Client: The target's chain ends in a glutamine, and that last residue lies at the edge of the face I want a nanobody to cover. The target is a DUF4252 domain-containing protein from unclassified Ignavibacteria. Here are the two sequences.

Target: MKYGKFLVIFIILFTFSAFAQNEYSKEPGYFNFGDLSMFEQGDGVTEVFLESNILQLVATVTEDEEPELSAMLNGLQLVKVNVFEVSDKNENGLRNKIDDLDKKLVSQKWDRIVRTKGGEEVVNVYIKTSGKKDIEGLVVTTLDKSGEAVFVNIVGIIDLKKIGKLGAKFDIPTLDKIDKQ

Starting binder: QVQLQESGGGLVQTGGSLRLSCKASGRTSIILTMAWSRQAPGKQREFVASIMLIRGITYYSGSVKGRFTVSRDNAKETVYLQMNDLKPEDSAVYYCAADQGLPDDDDLSEYDYWGRGTQVTVSS

A model of the two together, with the target as the first chain:
Amino acid sequence: MKYGKFLVIFIILFTFSAFAQNEYSKEPGYFNFGDLSMFEQGDGVTEVFLESNILQLVATVTEDEEPELSAMLNGLQLVKVNVFEVSDKNENGLRNKIDDLDKKLVSQKWDRIVRTKGGEEVVNVYIKTSGKKDIEGLVVTTLDKSGEAVFVNIVGIIDLKKIGKLGAKFDIPTLDKIDKQ
Amino acid sequence: QVQLQESGGGLVQTGGSLRLSCKASGRTSIILTMAWSRQAPGKQREFVASIMLIRGITYYSGSVKGRFTVSRDNAKETVYLQMNDLKPEDSAVYYCAADQGLPDDDDLSEYDYWGRGTQVTVSS
Repeated sequence: MKYGKFLVIFIILFTFSAFAQNEYSKEPGYFNFGDLSMFEQGDGVTEVFLESNILQLVATVTEDEEPELSAMLNGLQLVKVNVFEVSDKNENGLRNKIDDLDKKLVSQKWDRIVRTKGGEEVVNVYIKTSGKKDIEGLVVTTLDKSGEAVFVNIVGIIDLKKIGKLGAKFDIPTLDKIDKQ
Repeated sequence: QVQLQESGGGLVQTGGSLRLSCKASGRTSIILTMAWSRQAPGKQREFVASIMLIRGITYYSGSVKGRFTVSRDNAKETVYLQMNDLKPEDSAVYYCAADQGLPDDDDLSEYDYWGRGTQVTVSS
């Protein structure tokens, strides 16, 4: 559907600050990727930072066509994405960062549900659950040697069945790949 | 697309035991929950037990709690239902179910994938 890729996908918000990251640090589904500034010196740097006010607006305009996605969007607090072009100069650093994040995620009790090893493409998917089987957070890290590295954190009540549609709605490249794993 | 195949059903006497298996195949990497249900002739399908595959968290209906045990072997992509102290009212077709999310424990309507079932008959 043409309208699924419409206006909201291309809002790139570079204005988030340390205060915004501190605001979410108490949420169980928030994950701090730490310093990524060393990877920002390429041409293909993209940051997406969608807070609840934007997510709720998209939920409202989505309700008639995709009511289940709209319901999930109303339960989200944050969609955070960082995208970096991979080059020979930064590939090893990005791989080391992904490995370091894996250790931190596991130590913070995130459950790893997808892990591909080796080769030119890496995909890791982590969920944060609490007590009653609710998924309250999602982290996705990917690296494609000939393309991009992508770091995603979604905070809020998550339905994995709808993550591919969310990725399509906001043009987030890794999220539509989760259904293919 | 996930395919589920139950096995291990059969005829058993009251007080006996039986172990059911359910093997999942296809796109199983994101299956997070599996469950057992059953349906006796003329009855509605009812929840029996569920298991969250990542953490092994289980839930049982009151009618089977203490007698049945659900377990998993993630390497074989298989869940089991160990049924002990069987009673004639346990006679039913037992169905395996699976879901990509975390359904409420006894809500069978949330499960997207279903097997064909295996018959369990408990004689008096």

Client: So that glutamine is Q181 of the target. What should I know before we go through the edits?

Consultant: That nothing here is measured. The structures are modelled, and each effect on binding is a computed judgement of the interface, not a laboratory result. Residues are numbered straight along each chain, not by an antibody scheme. The template is the best design so far, and each new design is compared with it.

Client: Start with E110K, in CDR3 of the binder. Is the complex with the target predicted to be more or less stable?

Consultant: Less stable, by the prediction, so the starting binder stays the template. The edit turns a negative side chain positive. Neither version has a pose reliable enough to read, so the contacts can't say why.

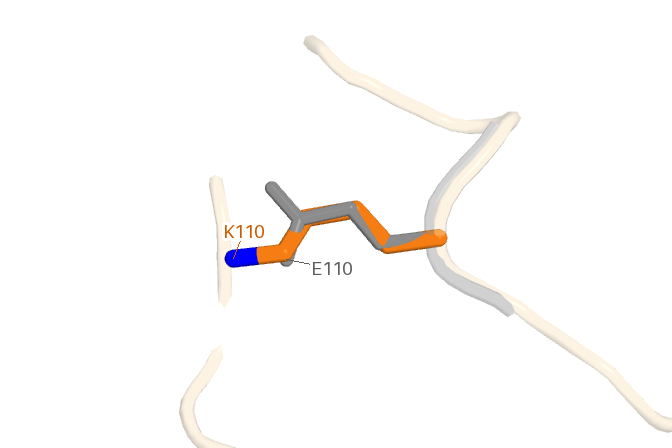
E110K in close-up, with the old side chain gray and the new one orange; target residues would be blue, but none is close enough to be drawn. In every panel, a dashed line is a polar contact in that particular model; the description keeps to bonds found in a majority of the models.

Client: Next, L32P in CDR1 together with G101P in CDR3. Affinity-enhancing, affinity-reducing or neutral?

Consultant: Affinity-reducing, as predicted, and the template is unchanged. Both edits bring in proline, which is stiffer than leucine or glycine and may disturb the loops. That is a guess from general chemistry, since there is still no trustworthy pose before or after.

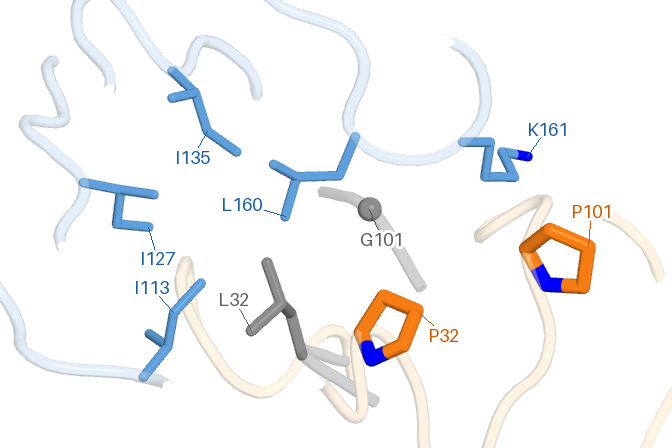
L32P and G101P, drawn with target residues I113, I127, I135, L160 and K161.

Client: What about I30Q in CDR1 with R55G in CDR2? Is that design predicted to bind more strongly?

Consultant: No, it is predicted to bind more weakly, and neither edit is kept. One swaps a greasy side chain for a polar one, and the other removes a long, positive side chain altogether. Without a dependable pose on either side, the loss can't be assigned to one of them.

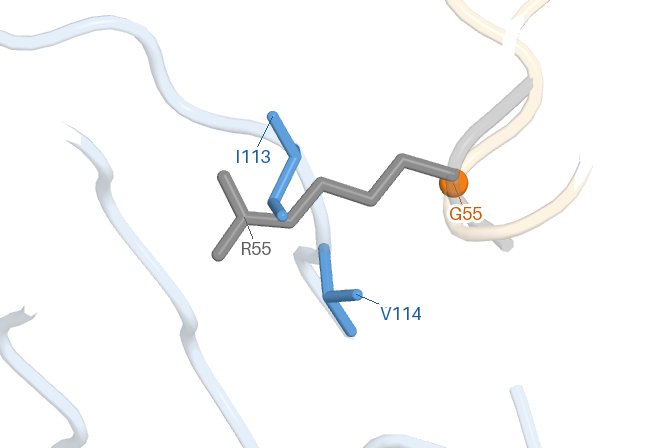
R55G, drawn with target residues I113 and V114.

Client: Now R27P in CDR1 and I57Y in CDR2. How does predicted affinity change?

Consultant: Predicted affinity rises, and both edits go into the template. The contacts can now be read. P27 lightly touches the target's D179, K180 and Q181, close to the end of its chain, while Y57 lies against K132 in a target loop. Removing a positive charge from the neighborhood of K180 may help, but the two edits came together and can't be ranked.

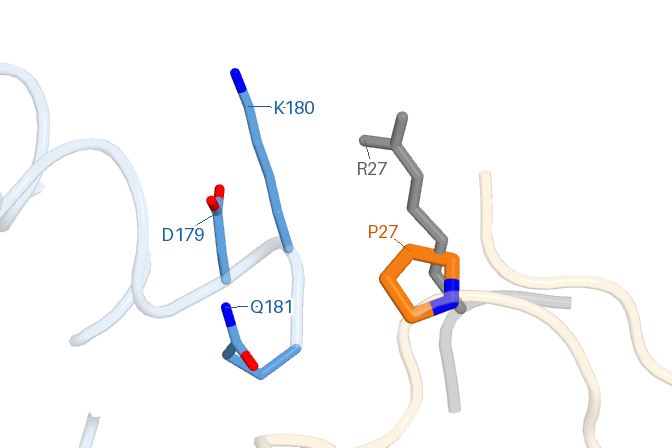
R27P, drawn with target residues D179, K180 and Q181.

Client: From that template, take P27K with L102H in CDR3. Does this make a weaker binder?

Consultant: Yes, much weaker, according to the prediction, so P27 and L102 stay. In the template, L102 packs against the target's K133 and D134, and P27 makes its light contacts near the chain end. The new design has no reliable pose. Histidine is more polar than leucine, which probably suits the L102 position less well, though P27K may share the blame.

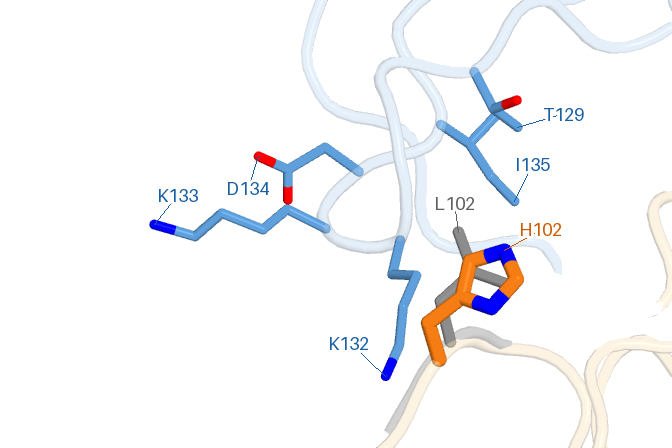
L102H, drawn with target residues T129, K132, K133, D134 and I135.

Client: Two neighbors in CDR1, then: T28L and S29F. Is the complex predicted to be more or less stable?

Consultant: Far less stable, on the model's estimate, and the template stands. T28 only grazes Q181, but the S29 side chain hydrogen-bonds to the backbone of Q181 and also packs on that residue. Phenylalanine has no group on its side chain to make that hydrogen bond, a likely part of the loss. The pose is no longer dependable.

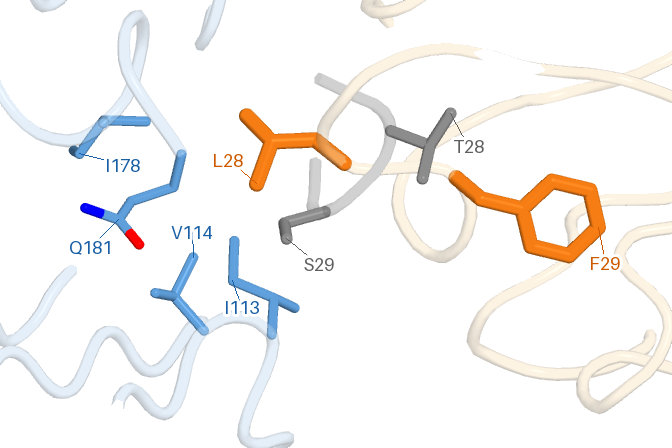
T28L and S29F, drawn with target residues I113, V114, I178 and Q181.

Client: P27L in CDR1 and D105L in CDR3, both to leucine. How would you classify that design?

Consultant: Affinity-reducing, and strongly so by prediction; neither edit is carried forward. The contacts don't explain the size of the drop. P27 touches D179, K180 and Q181 only lightly, and D105 has no lasting contact with the target. All that can be said is that the confident pose disappears.

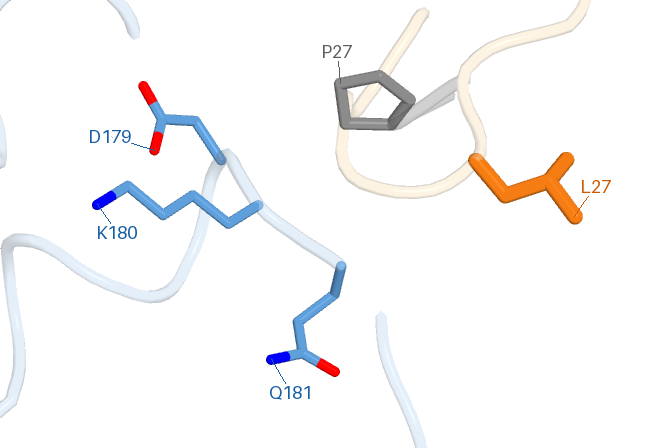
P27L, drawn with target residues D179, K180 and Q181.

Client: Back to CDR1 for S29I and L32Q. Is this one predicted to bind more strongly?

Consultant: No, it is predicted to bind much more weakly, and the template keeps S29 and L32. L32 packs on the target's I127, in a strand, and L160, in a helix. Glutamine is polar and probably a poor partner for those greasy residues. S29I also removes the side chain that hydrogen-bonds to the backbone of Q181, so the loss has two possible sources.

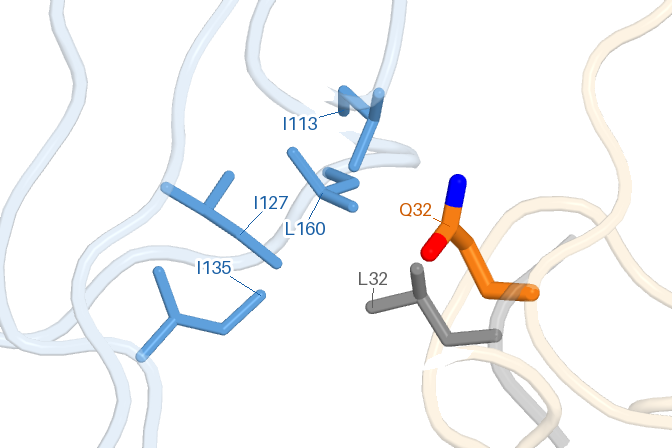
L32Q, drawn with target residues I113, I127, I135 and L160.

Client: Three edits at once: P27H, R55L and D105W. What happens to predicted affinity?

Consultant: Predicted affinity falls sharply, and none of the three is adopted. In the template, R55 forms a salt bridge with D111 and a hydrogen bond to T129, both on target strands. Leucine has neither the charge nor the polar group for such contacts, which may account for part of the fall. P27H and D105W can't be cleared, because the three were only tried together.

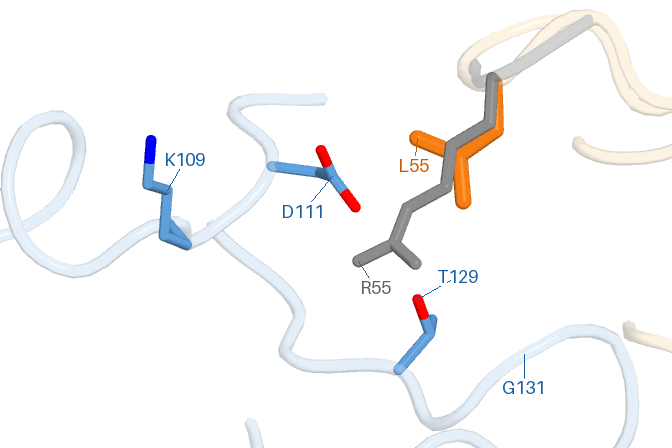
R55L, drawn with target residues K109, D111, T129 and G131.

Client: Staying in CDR2, M52Q with R55H. Does that make a weaker binder?

Consultant: No, a stronger one, the prediction says, and both edits join the template. M52 had only a slight contact with T129, whereas the Q52 side chain hydrogen-bonds to the backbone of K132. H55 gives up the salt bridge and the T129 contact but hydrogen-bonds to D111. Glutamine's polar end plausibly helps at position 52, yet the gain belongs to the pair.

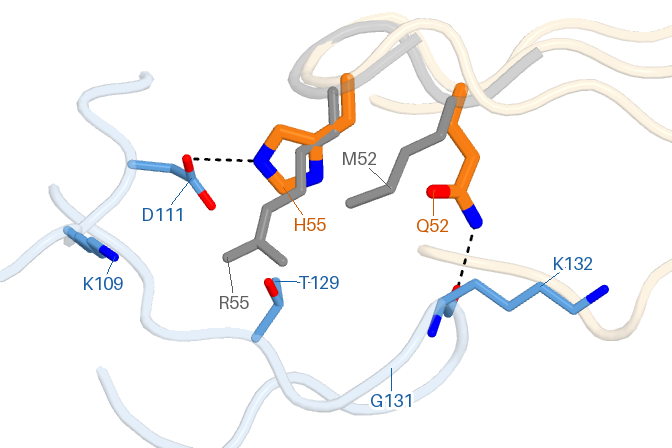
R55H and M52Q, drawn with target residues K109, D111, T129, G131 and K132.

Client: In CDR3, consider Q100E and D112Y. More or less stable, by prediction?

Consultant: Much less stable, by that measure, so Q100 and D112 remain. D112 makes a salt bridge with K161 on a target helix, and Q100 lightly touches L160, K161 and D179. Tyrosine carries no negative charge to pair with K161, a reasonable partial explanation. Q100E was changed at the same time, and no usable pose is left to separate them.

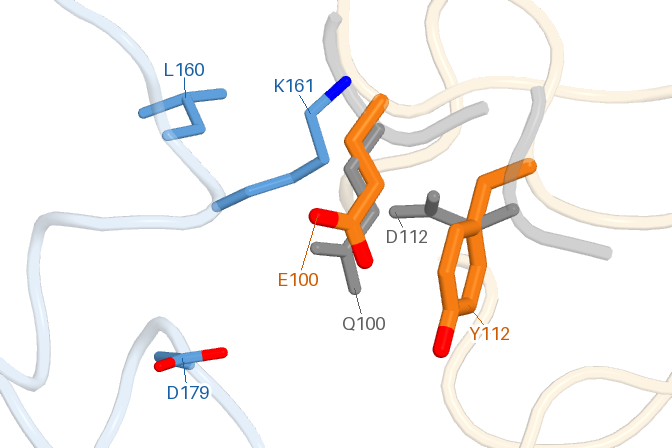
Q100E and D112Y, drawn with target residues L160, K161 and D179.

Client: A single edit now, I30F in CDR1. Affinity-enhancing, affinity-reducing or neutral?

Consultant: Affinity-enhancing, as modelled, and F30 enters the template. I30 packed on I113, I178 and D179. F30 keeps those neighbors and adds V114, V125 and L160, so it reaches more of the greasy patch. Its larger aromatic side chain probably fills that space better. Elsewhere, Q52 now also packs on K132.

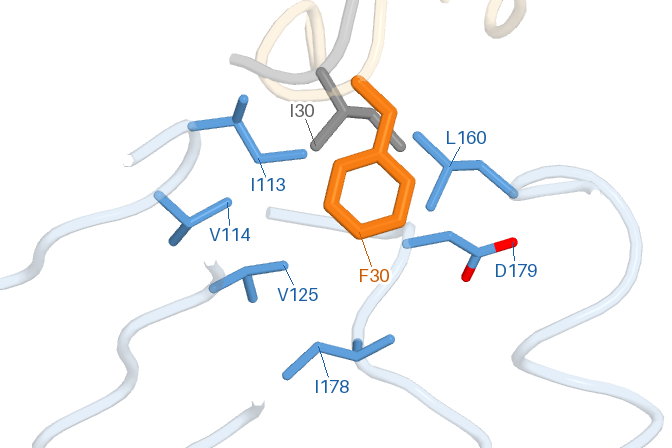
I30F, drawn with target residues I113, V114, V125, L160, I178 and D179.

Client: And L102D on its own, in CDR3? Is it predicted to bind more strongly?

Consultant: No, it is predicted to bind far more weakly, and L102 stays in the template. There it packs on K133, D134 and I135. Aspartate is smaller and negatively charged, so it likely gives up the greasy contact and sits poorly near D134. The confident pose is lost, this time with no second edit to share the cause.

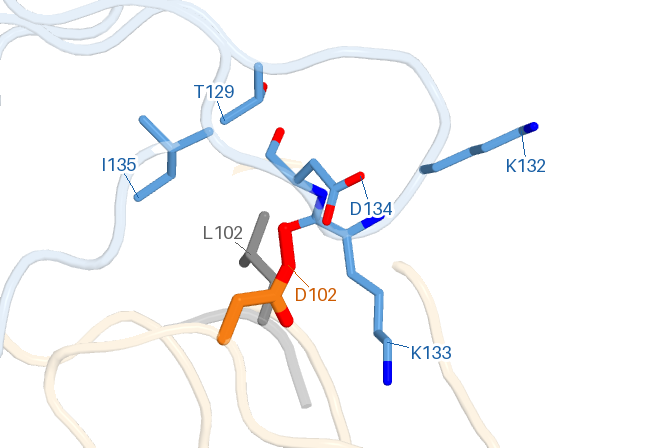
L102D, drawn with target residues T129, K132, K133, D134 and I135.

Client: D99V, also in CDR3. How does predicted affinity respond?

Consultant: Predicted affinity rises, and V99 is carried forward. That is surprising on contacts alone: D99 had a salt bridge with K161, and V99 only brushes that lysine. Elsewhere, I54 now packs on I113, while L32 loses its contact with I127. These shifts don't fully explain the gain.

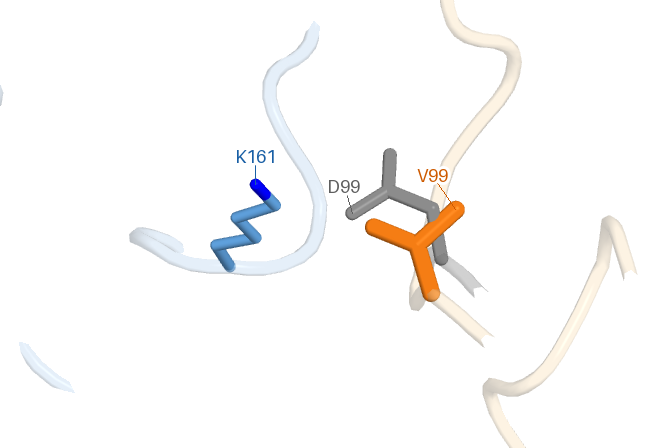
D99V, drawn with target residue K161.

Client: Then three CDR3 edits: Q100M, P103R and E110K. Does the design become a weaker binder?

Consultant: No, a stronger one by prediction, and all three enter the template. M100 packs on K161, where Q100 made only slight contact; methionine's less polar side chain may favor that. R103 has no steady contact, just like P103, and K110 touches K161 as lightly as E110 did. Nearby, D104 trades its salt bridge with K133 for packing, and I54 now reaches I127. No single edit can claim the gain.

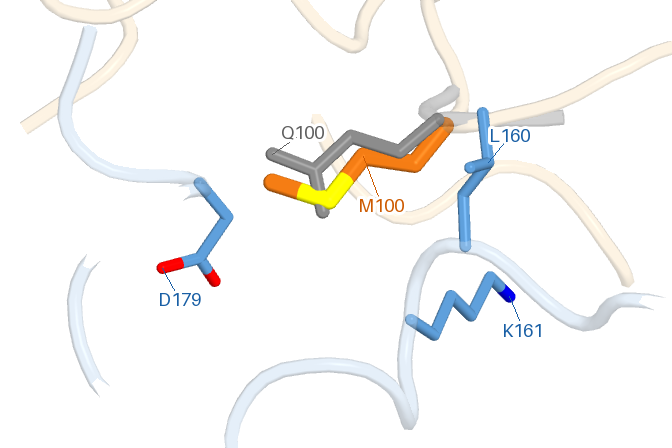
Q100M, drawn with target residues L160, K161 and D179.

Client: Return to CDR1 with F30V alone. Is the complex more or less stable in the model?

Consultant: Less stable, by prediction, so F30 remains. V30 still packs on I178 and D179 but loses I113, V114, V125 and L160, probably because valine is too small to reach them all. New contacts appear: M100 with D179, L102 with K132, and a hydrogen bond from the K110 backbone to K161. They don't make up the difference.

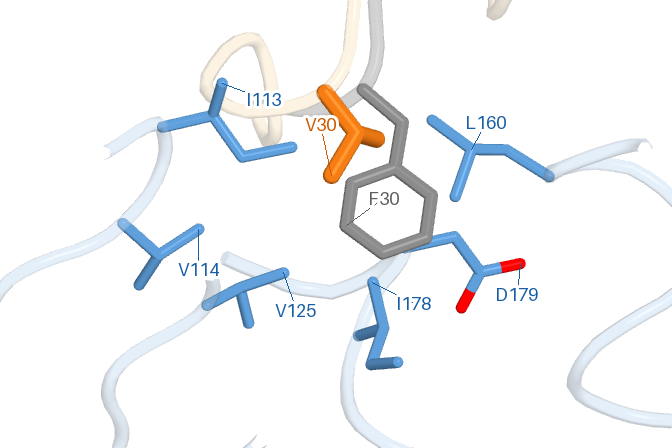
F30V, drawn with target residues I113, V114, V125, L160, I178 and D179.

Client: L32N in CDR1 with G101L in CDR3. How do you classify it?

Consultant: Affinity-reducing, by a wide predicted margin, and neither edit is kept. L32 packs on I113 and L160, and G101 just touches L160. Asparagine is polar and likely suits that greasy pocket badly, but G101L may contribute too. Again, no confident pose survives.

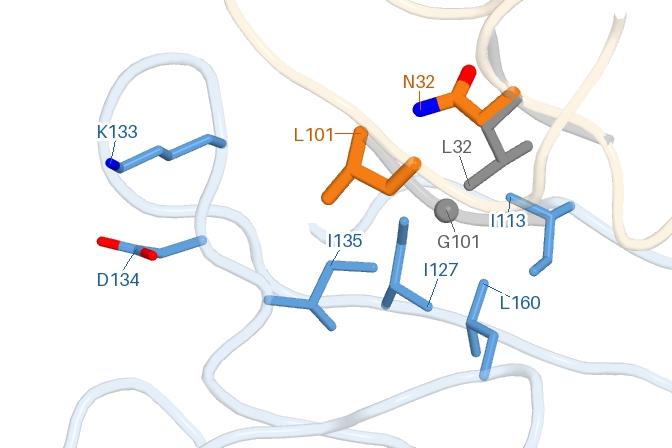
L32N and G101L, drawn with target residues I113, I127, K133, D134, I135 and L160.

Client: Which design is best overall, then?

Consultant: The template that came out of the Q100M, P103R and E110K design. It is predicted to bind far better than the starting binder, and its modelled interface is confident.

Best design: QVQLQESGGGLVQTGGSLRLSCKASGPTSFILTMAWSRQAPGKQREFVASIQLIHGYTYYSGSVKGRFTVSRDNAKETVYLQMNDLKPEDSAVYYCAAVMGLRDDDDLSKYDYWGRGTQVTVSS

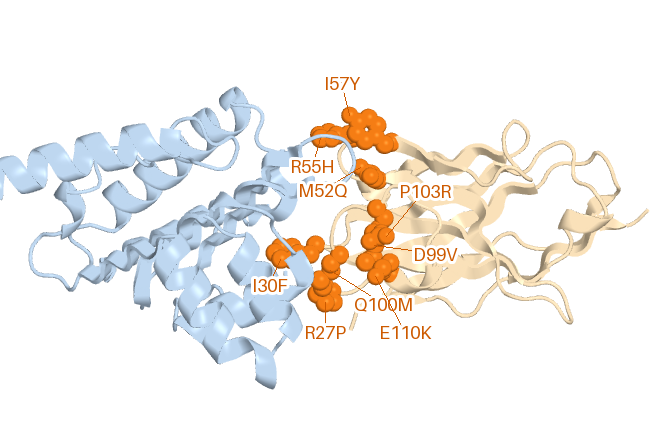
The whole final complex, with the target pale blue, the binder pale orange and the side chains that differ from the start shown as orange spheres.

Client: What does this target want from a binder?

Consultant: The predictions favor a greasy center with polar contacts around it. At binder position 30, a large aromatic side chain is the clearest preference: F30 beats both isoleucine and valine in single-edit comparisons, covering I113, V114, V125 and L160. Position 102 wants leucine against K133 and I135; aspartate alone is enough to lose the pose. Leucine also looks right at 32, where proline, glutamine and asparagine all do worse, though always alongside another edit.

Around that center, small S29 hydrogen-bonds to the backbone of Q181, and both bulky, greasy replacements fail in company. Position 55 seems to need a side chain that can hydrogen-bond to D111, and Q52 does the same for the backbone of K132. D112 supplies a negative charge for K161, but a second one at position 99 isn't needed, since valine does better there.

Other lessons are looser. Y57 and M100 pack on lysines, but each arrived with partners. P27 outlasts lysine, leucine and histidine for reasons its light contacts don't show. E110K does worse alone in the starting binder, yet belongs to a later group that does better, so it teaches no firm rule. Above all, avoid polar or undersized side chains in the greasy center, and avoid losing the hydrogen bonds to Q181 and D111.